Side-chain substitutions in a nanobody against an Austwickia chelonae cold shock protein

A histidine on a β-strand, flanked by an arginine and close to two valines, marked the site addressed on this cold shock protein from Austwickia chelonae. All structures were models, and every outcome came from predicted interface quality, with nothing measured.

Target sequence: MQASVHRYDEASGKAQVVTDAGEVLTVSATVVRSSGFHRLRIGQRLSLGLDESASVVRISVPGIEPRQSPAGTTPDTA

Starting nanobody (VHH): QVQLQESGGGLVQAGGSLRLSCAASGSISSLDYMGWYRQAPGKQRELLASITSGGIIFYADSVKDRFTISRDNAKNTVYLQINSLKPEDTAVYYCNSLKFIGDEYVEQYWGQGTQVTVSS

Modelled complex:
Amino acid sequence: MQASVHRYDEASGKAQVVTDAGEVLTVSATVVRSSGFHRLRIGQRLSLGLDESASVVRISVPGIEPRQSPAGTTPDTA
Amino acid sequence: QVQLQESGGGLVQAGGSLRLSCAASGSISSLDYMGWYRQAPGKQRELLASITSGGIIFYADSVKDRFTISRDNAKNTVYLQINSLKPEDTAVYYCNSLKFIGDEYVEQYWGQGTQVTVSS
């Protein structure tokens, strides 16, 4: 699943992204820090890895992502 | 709050072009993101193009090189030029905006949509 960075708070290290379906999700500082990105920029494109609860657990450069999909049992969108 | 109004849709033959507009009004001084989406019957809403207040633009691969997003800040209006239209582009086209409220809150606004119908 892909998204655009909508906001990156340098103080907290957290980000908010908007998915290609128009859903706003939060990316925790831990996930950003573990991603290898030094920081995020508004408008930056990301590939998202979600867990079963639709929480963002991984972010990466689009097109380099492993074959992970948004979820097996997690609802994706309404 | 913020109101978004799309316009410029209509019926067009395949290969044709339209220019869609999204006019923003209300409390618009801090709109940071404007996006164009579409939704065809029985399908999920999909992002087509977006533009940030800093001028960073994105296009979905499905419409890259056919669609162009632009913004007129003086009129608080975002445009989507849609060229080389195909019947599969038939959908309701929606404008979306996000507004920062402090550092933790984001308000999301949608227009009511404009119908684009492409005949073959």

Numbering runs sequentially along each chain and follows no antibody scheme. In the starting model, the nanobody's CDR3 lay against target His6, Arg7, Gln16, Val18 and Val24. CDR1 also touched Val18, CDR2 met target Ile42, Gly43 and Arg45, and framework residues held the target's Asp20–Gly22 turn. Each variant carried one nanobody substitution and was compared with the template, the best design up to that point.

1. L98Y replaced a CDR3 leucine that packed against target His6, Val18 and Val24. The variant ranked worse, and no reliable binding pose emerged. A rigid, hydroxyl-bearing ring may have been too large for the space that leucine filled.

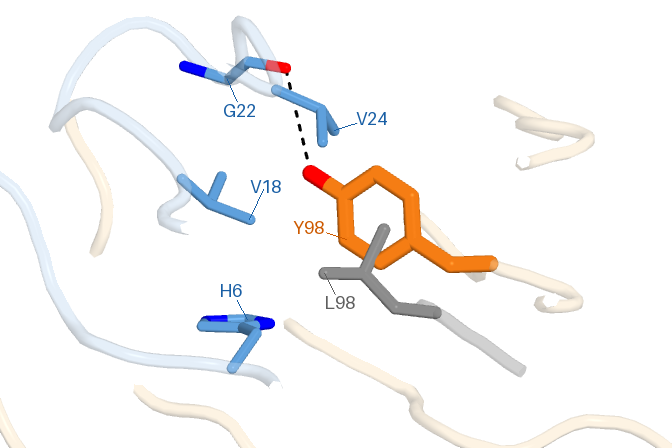
L98Y beside target His6, Val18, Gly22 and Val24, with the old side chain gray, the new one orange and target residues blue. Throughout, dashed lines are the polar contacts of just the one model drawn; only those that persist from model to model count as bonds in the text.

2. F100Y added a hydroxyl to the CDR3 ring lying on target His6 and Arg7. This variant ranked far better and became the template. Tyr100 packed on Arg7, which gained a salt bridge to nanobody Asp32 and lost a hydrogen bond to the Gly102 backbone. A polar ring edge plausibly suited these polar neighbours, although the hydroxyl had no evident partner in this model.

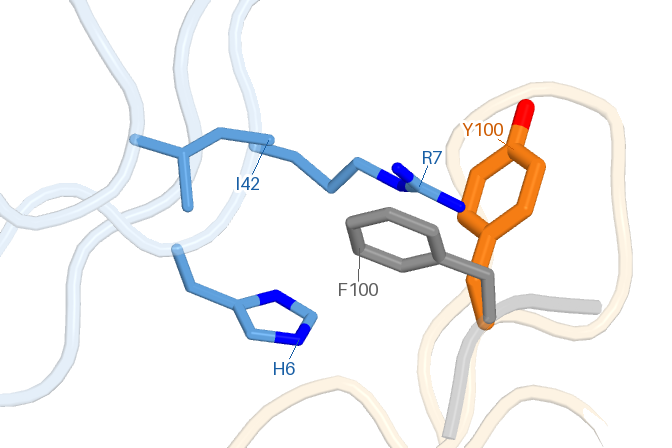
F100Y with target His6, Arg7 and Ile42.

3. D32W exchanged the CDR1 aspartate, which touched target His6 and paired with Arg7, for tryptophan. The ranking was far worse. Trp32 reached His6 and Ile42 but could form no salt bridge. Its bulk may have disturbed the fit of the loops around His6, despite the added hydrophobic contact.

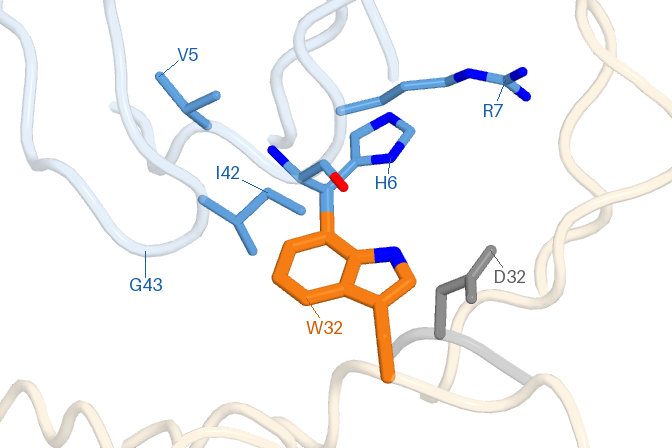
D32W with target Val5, His6, Arg7, Ile42 and Gly43.

4. L98I moved the branch point of the side chain contacting target His6, Val18 and Val24. The variant ranked about the same, and leucine was retained. Ile98 kept His6 and Val18 but lost Val24, suggesting that aliphatic character and size mattered more than exact shape.

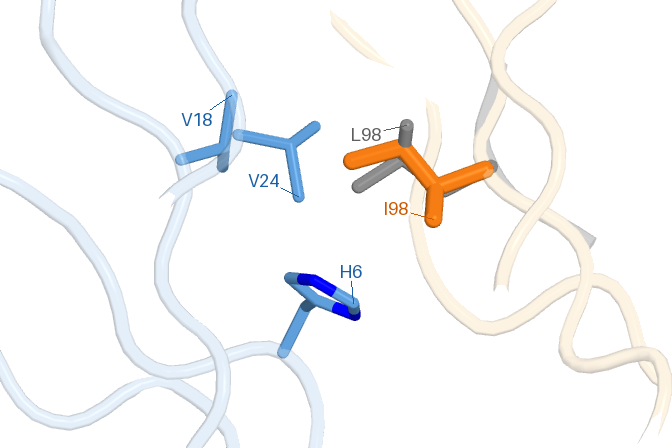
L98I with target His6, Val18 and Val24.

5. I56Q put an amide in place of the CDR2 isoleucine resting on target Gly43. It ranked worse. Gln56 only grazed Arg41, Ile42 and Gly43, while target Arg7 exchanged its Asp32 salt bridge for a hydrogen bond to the nanobody's Asp103 backbone. A flexible polar chain probably covered this loop edge less well than a compact hydrophobic one.

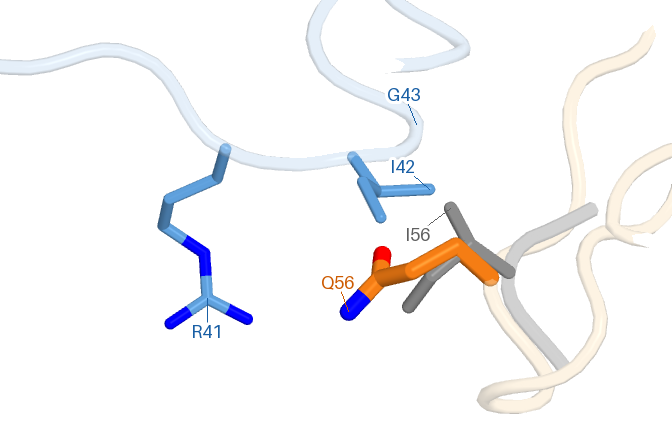
I56Q with target Arg41, Ile42 and Gly43.

6. F58V shortened the CDR2 residue that packed on target Arg45. The result ranked worse than the template. Val58 touched Gly43 instead, nanobody Ile56 shifted from Gly43 to Ile42, and both the Thr52 contact with Ile42 and the Asp32 salt bridge disappeared. Valine apparently could not replace the broad face that an aromatic ring offers an arginine.

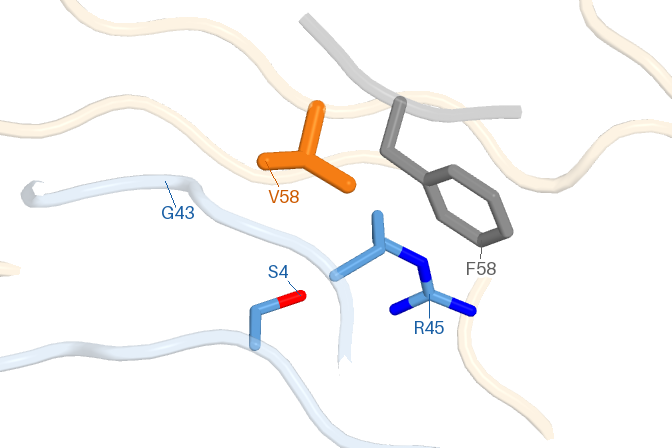
F58V with target Ser4, Gly43 and Arg45.

7. V106L lengthened a CDR3 side chain in contact with target His6. The variant ranked worse, even though Leu106 kept that contact and also reached Val24. The contacts did not explain the decline; one possibility was that β-branched valine better supported the local backbone shape.

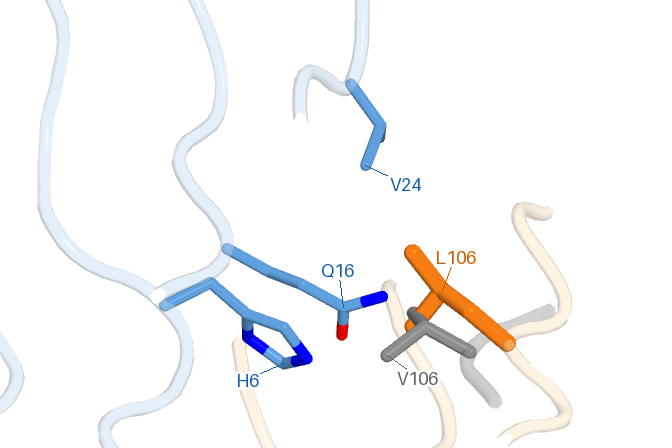
V106L with target His6, Gln16 and Val24.

8. F58M replaced the ring on target Arg45 with a flexible thioether chain. This ranked far worse and left the binding pose uncertain. Together with the valine result, it suggested that the position needed a flat aromatic surface and that hydrophobicity alone was insufficient.

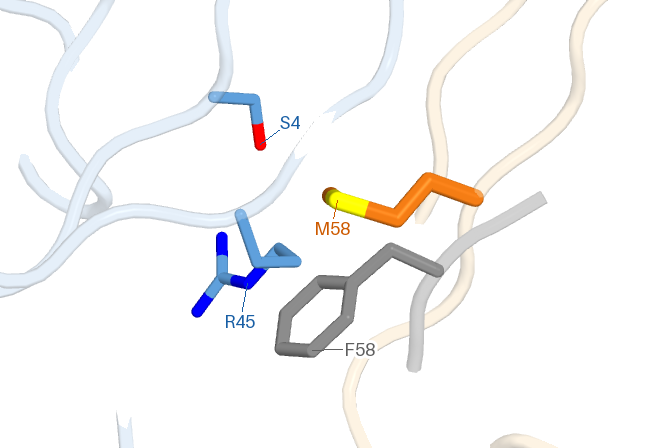
F58M with target Ser4 and Arg45.

9. In Q108W, tryptophan replaced a CDR3 glutamine that hydrogen-bonded to the backbone of target Gly22. A far worse ranking followed, without a dependable model of the complex. The indole may have been too large where the target turn approached the nanobody framework.

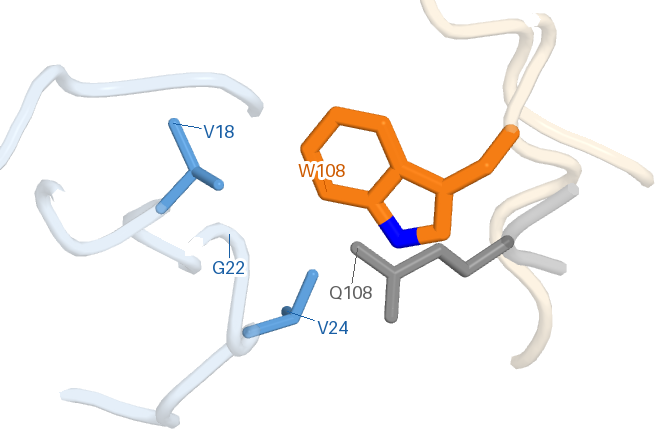
Q108W with target Val18, Gly22 and Val24.

10. D32N neutralised the aspartate that contacted target His6 and formed the salt bridge with Arg7. The variant ranked better and was carried forward. Asn32 made no persistent target contact, but the backbones of nanobody Gly102 and Asp103 now hydrogen-bonded to Arg7, while Leu98 lost contact with Val18. Removing the charge may have freed Arg7 to engage CDR3. The salt bridge thus appeared dispensable, which pointed to bulk as tryptophan's problem at this position.

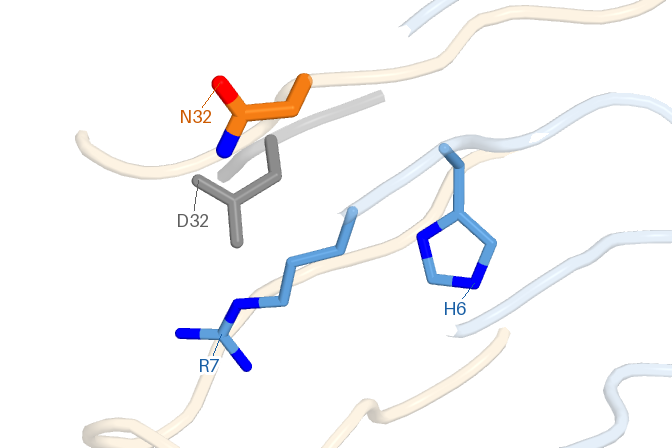
D32N with target His6 and Arg7.

11. Q108E placed a charge on the residue that bonded to the target Gly22 backbone and, in this template, packed on Val24. It ranked far worse, and the nanobody could not be placed with confidence. Glutamate cannot normally donate a hydrogen bond to a backbone carbonyl, and the nearby target Glu23 may also have repelled it.

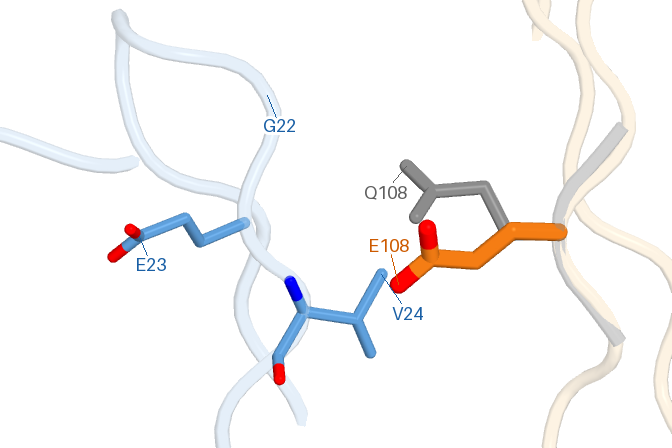
Q108E, superimposed on the template's pose, with target Gly22, Glu23 and Val24.

12. L98S substituted a small polar residue for the leucine packed against target His6 and Val24. The ranking was far worse, with no trustworthy pose. Serine presumably left the hydrophobic patch beside His6 uncovered.

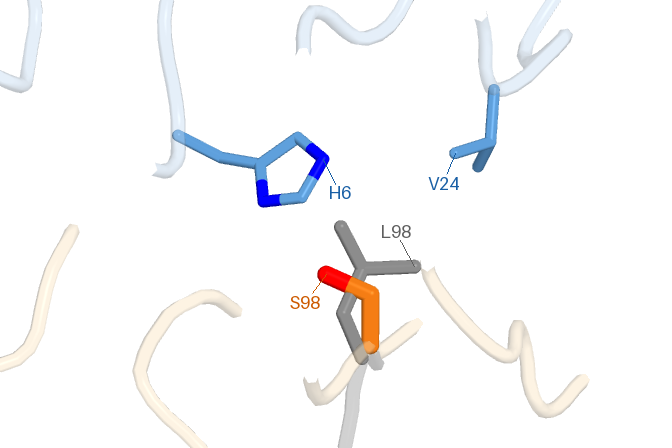
L98S, superimposed on the template's pose, with target His6 and Val24.

13. T52F enlarged a CDR2 residue that touched only target Ile42. This variant ranked better and became the template. Phe52 packed on Ser4, His6, Ile42 and Gly43, although nanobody Ile56 lost its contact with Gly43. The larger nonpolar side chain probably filled a space between the His6 strand and the Ile42 loop that threonine had left open.

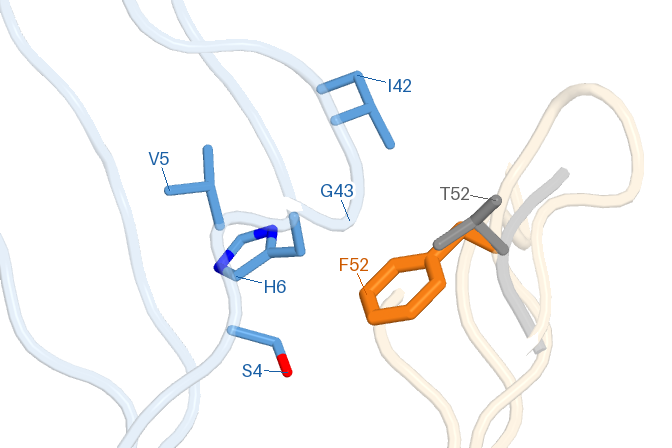
T52F with target Ser4, Val5, His6, Ile42 and Gly43.

14. Y100F removed the hydroxyl from Tyr100, which in this template packed on target His6 and Arg7 and hydrogen-bonded to both the side chain and backbone of His6. The reversion ranked worse. Phe100 preserved the packing but neither bond, so the hydroxyl was the likely source of tyrosine's advantage.

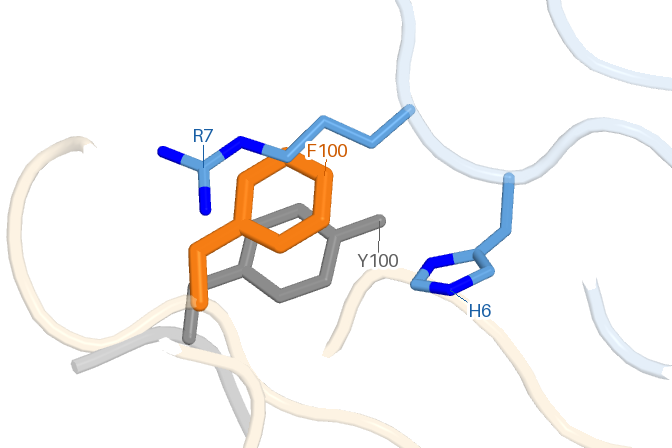
Y100F with target His6 and Arg7.

15. F52Y added a hydroxyl to the ring contacting target Ser4, His6, Ile42 and Gly43. It ranked far worse. Tyr52 gained a hydrogen bond to the Val5 backbone and kept all the packing except that on Ser4. The new bond may not have repaid the cost of stripping water from the hydroxyl and fitting it into a tight space.

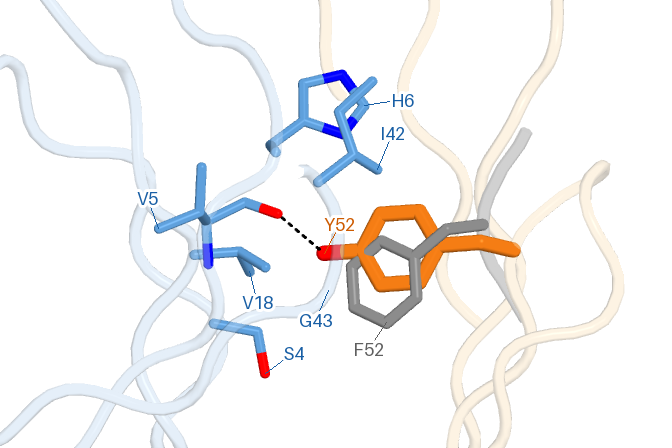
F52Y with target Ser4, Val5, His6, Val18, Ile42 and Gly43.

16. Q108S shortened the glutamine bonded to the target Gly22 backbone. The ranking was essentially unchanged, and glutamine stayed. Ser108 had no lasting target contact, while nanobody Glu104 gained a salt bridge with target Lys14. The Gly22 bond therefore seemed replaceable, and the tryptophan and glutamate results more likely reflected bulk and charge.

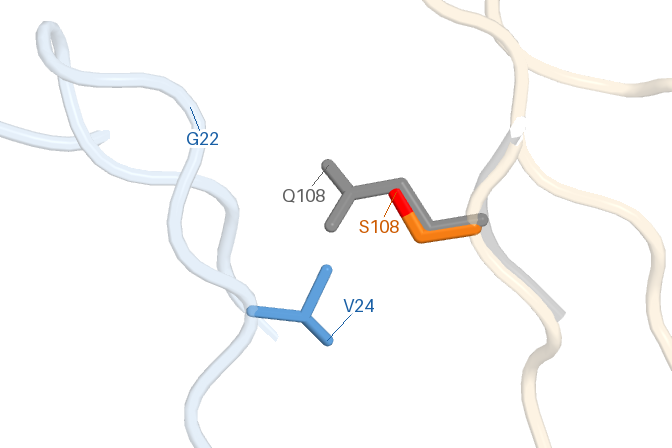
Q108S with target Gly22 and Val24.

17. L98S was tested again, now in the Phe52 template, where the leucine still contacted target His6 and Val24. Once more it ranked far worse. This time a pose was obtained, in which Ser98 hydrogen-bonded to His6 and Tyr100 lost its bond to that side chain. Nanobody Tyr33 gained packing on His6, and Val106 on Gln16, but these contacts apparently did not make up for the missing leucine.

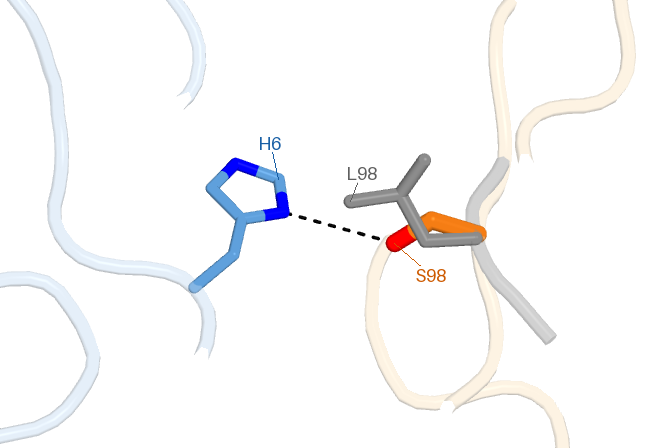
L98S with target His6, the old nanobody being superimposed on the new pose.

18. Y105I changed a CDR3 tyrosine that only brushed target Arg7. The variant ranked level with the template and was not adopted. Ile105 packed on His6, Gln16 and Val24 and formed a backbone hydrogen bond with Gln16. Nanobody Tyr33 moved from Val18 to His6, Phe52 lost Ser4, Leu98 lost Val24, and Asp103 paired with Arg7 while approaching the like-charged target Asp9. Gains and losses in this rearranged interface seemed to cancel.

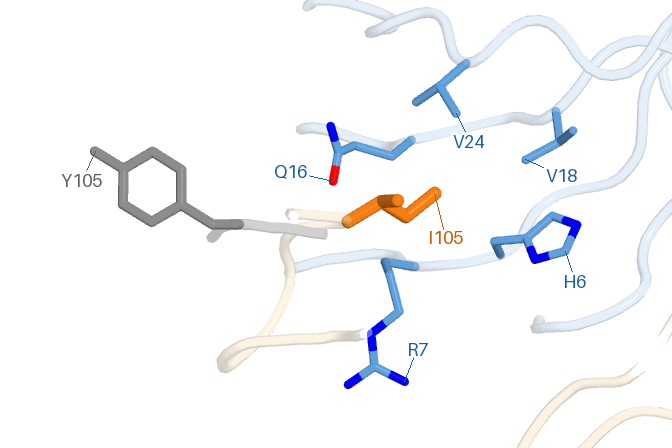
Y105I with target His6, Arg7, Gln16, Val18 and Val24, the old nanobody being superimposed on the new pose.

19. F52L made the residue on target Ser4, His6, Ile42 and Gly43 aliphatic. The ranking hardly moved, and phenylalanine was kept. Leu52 retained His6 and Ile42, and nanobody Glu104 gained a salt bridge with target Lys14. Nonpolar bulk spanning His6 and Ile42 appeared sufficient, with no need for a ring.

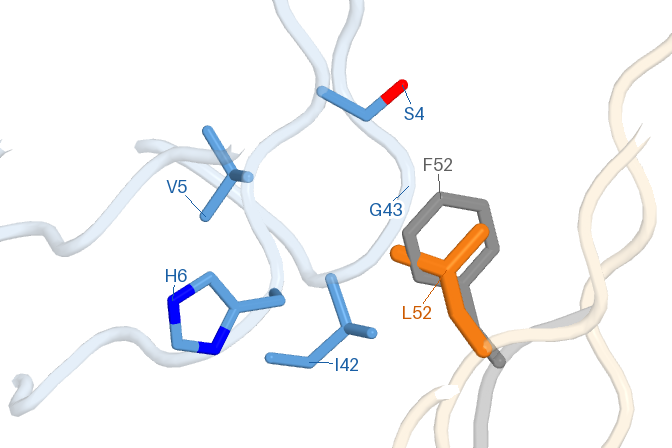
F52L with target Ser4, Val5, His6, Ile42 and Gly43.

The best design overall was variant 13, which combined D32N, T52F and F100Y. It ranked far better than the starting nanobody and had a confidently predicted interface.

Final sequence: QVQLQESGGGLVQAGGSLRLSCAASGSISSLNYMGWYRQAPGKQRELLASIFSGGIIFYADSVKDRFTISRDNAKNTVYLQINSLKPEDTAVYYCNSLKYIGDEYVEQYWGQGTQVTVSS

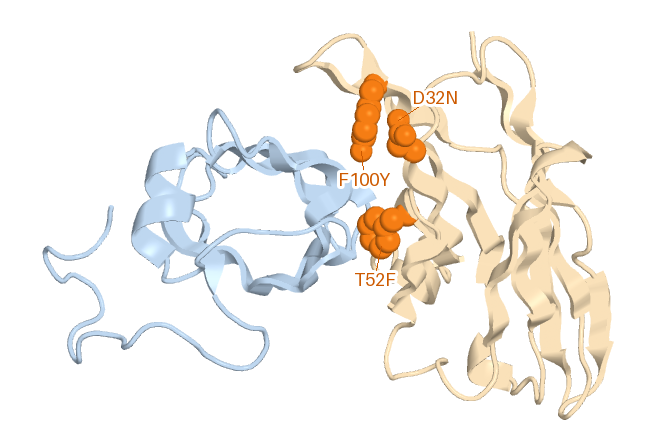
The final complex, with the target pale blue, the nanobody pale orange and side chains that differ from the start as orange spheres.

The predictions favored a binder that surrounded target His6 with well-fitted side chains: leucine or isoleucine at 98, phenylalanine or leucine at 52, valine at 106, and a tyrosine at 100 able to hydrogen-bond to the histidine. They also favored an aromatic ring at 58 against target Arg45, hydrophobic isoleucine at 56 beside Ile42, and neutral asparagine at 32, with target Arg7 bonded to the CDR3 backbone. Position 108 accepted neutral glutamine or serine. The framework contacts with the target's Asp20–Gly22 turn, made by nanobody Tyr37, Arg45, Leu47 and Trp110, were present in both the starting and final models but were never varied.

The changes to avoid, by these predictions, were tryptophan at 32 or 108, negative charge at 108, tyrosine at 52, tyrosine or serine at 98, a polar chain at 56, a longer chain at 106 and loss of the ring at 58. An extra contact or hydrogen bond did not by itself improve predicted binding; the size and polarity of the side chain also had to suit its place on the target.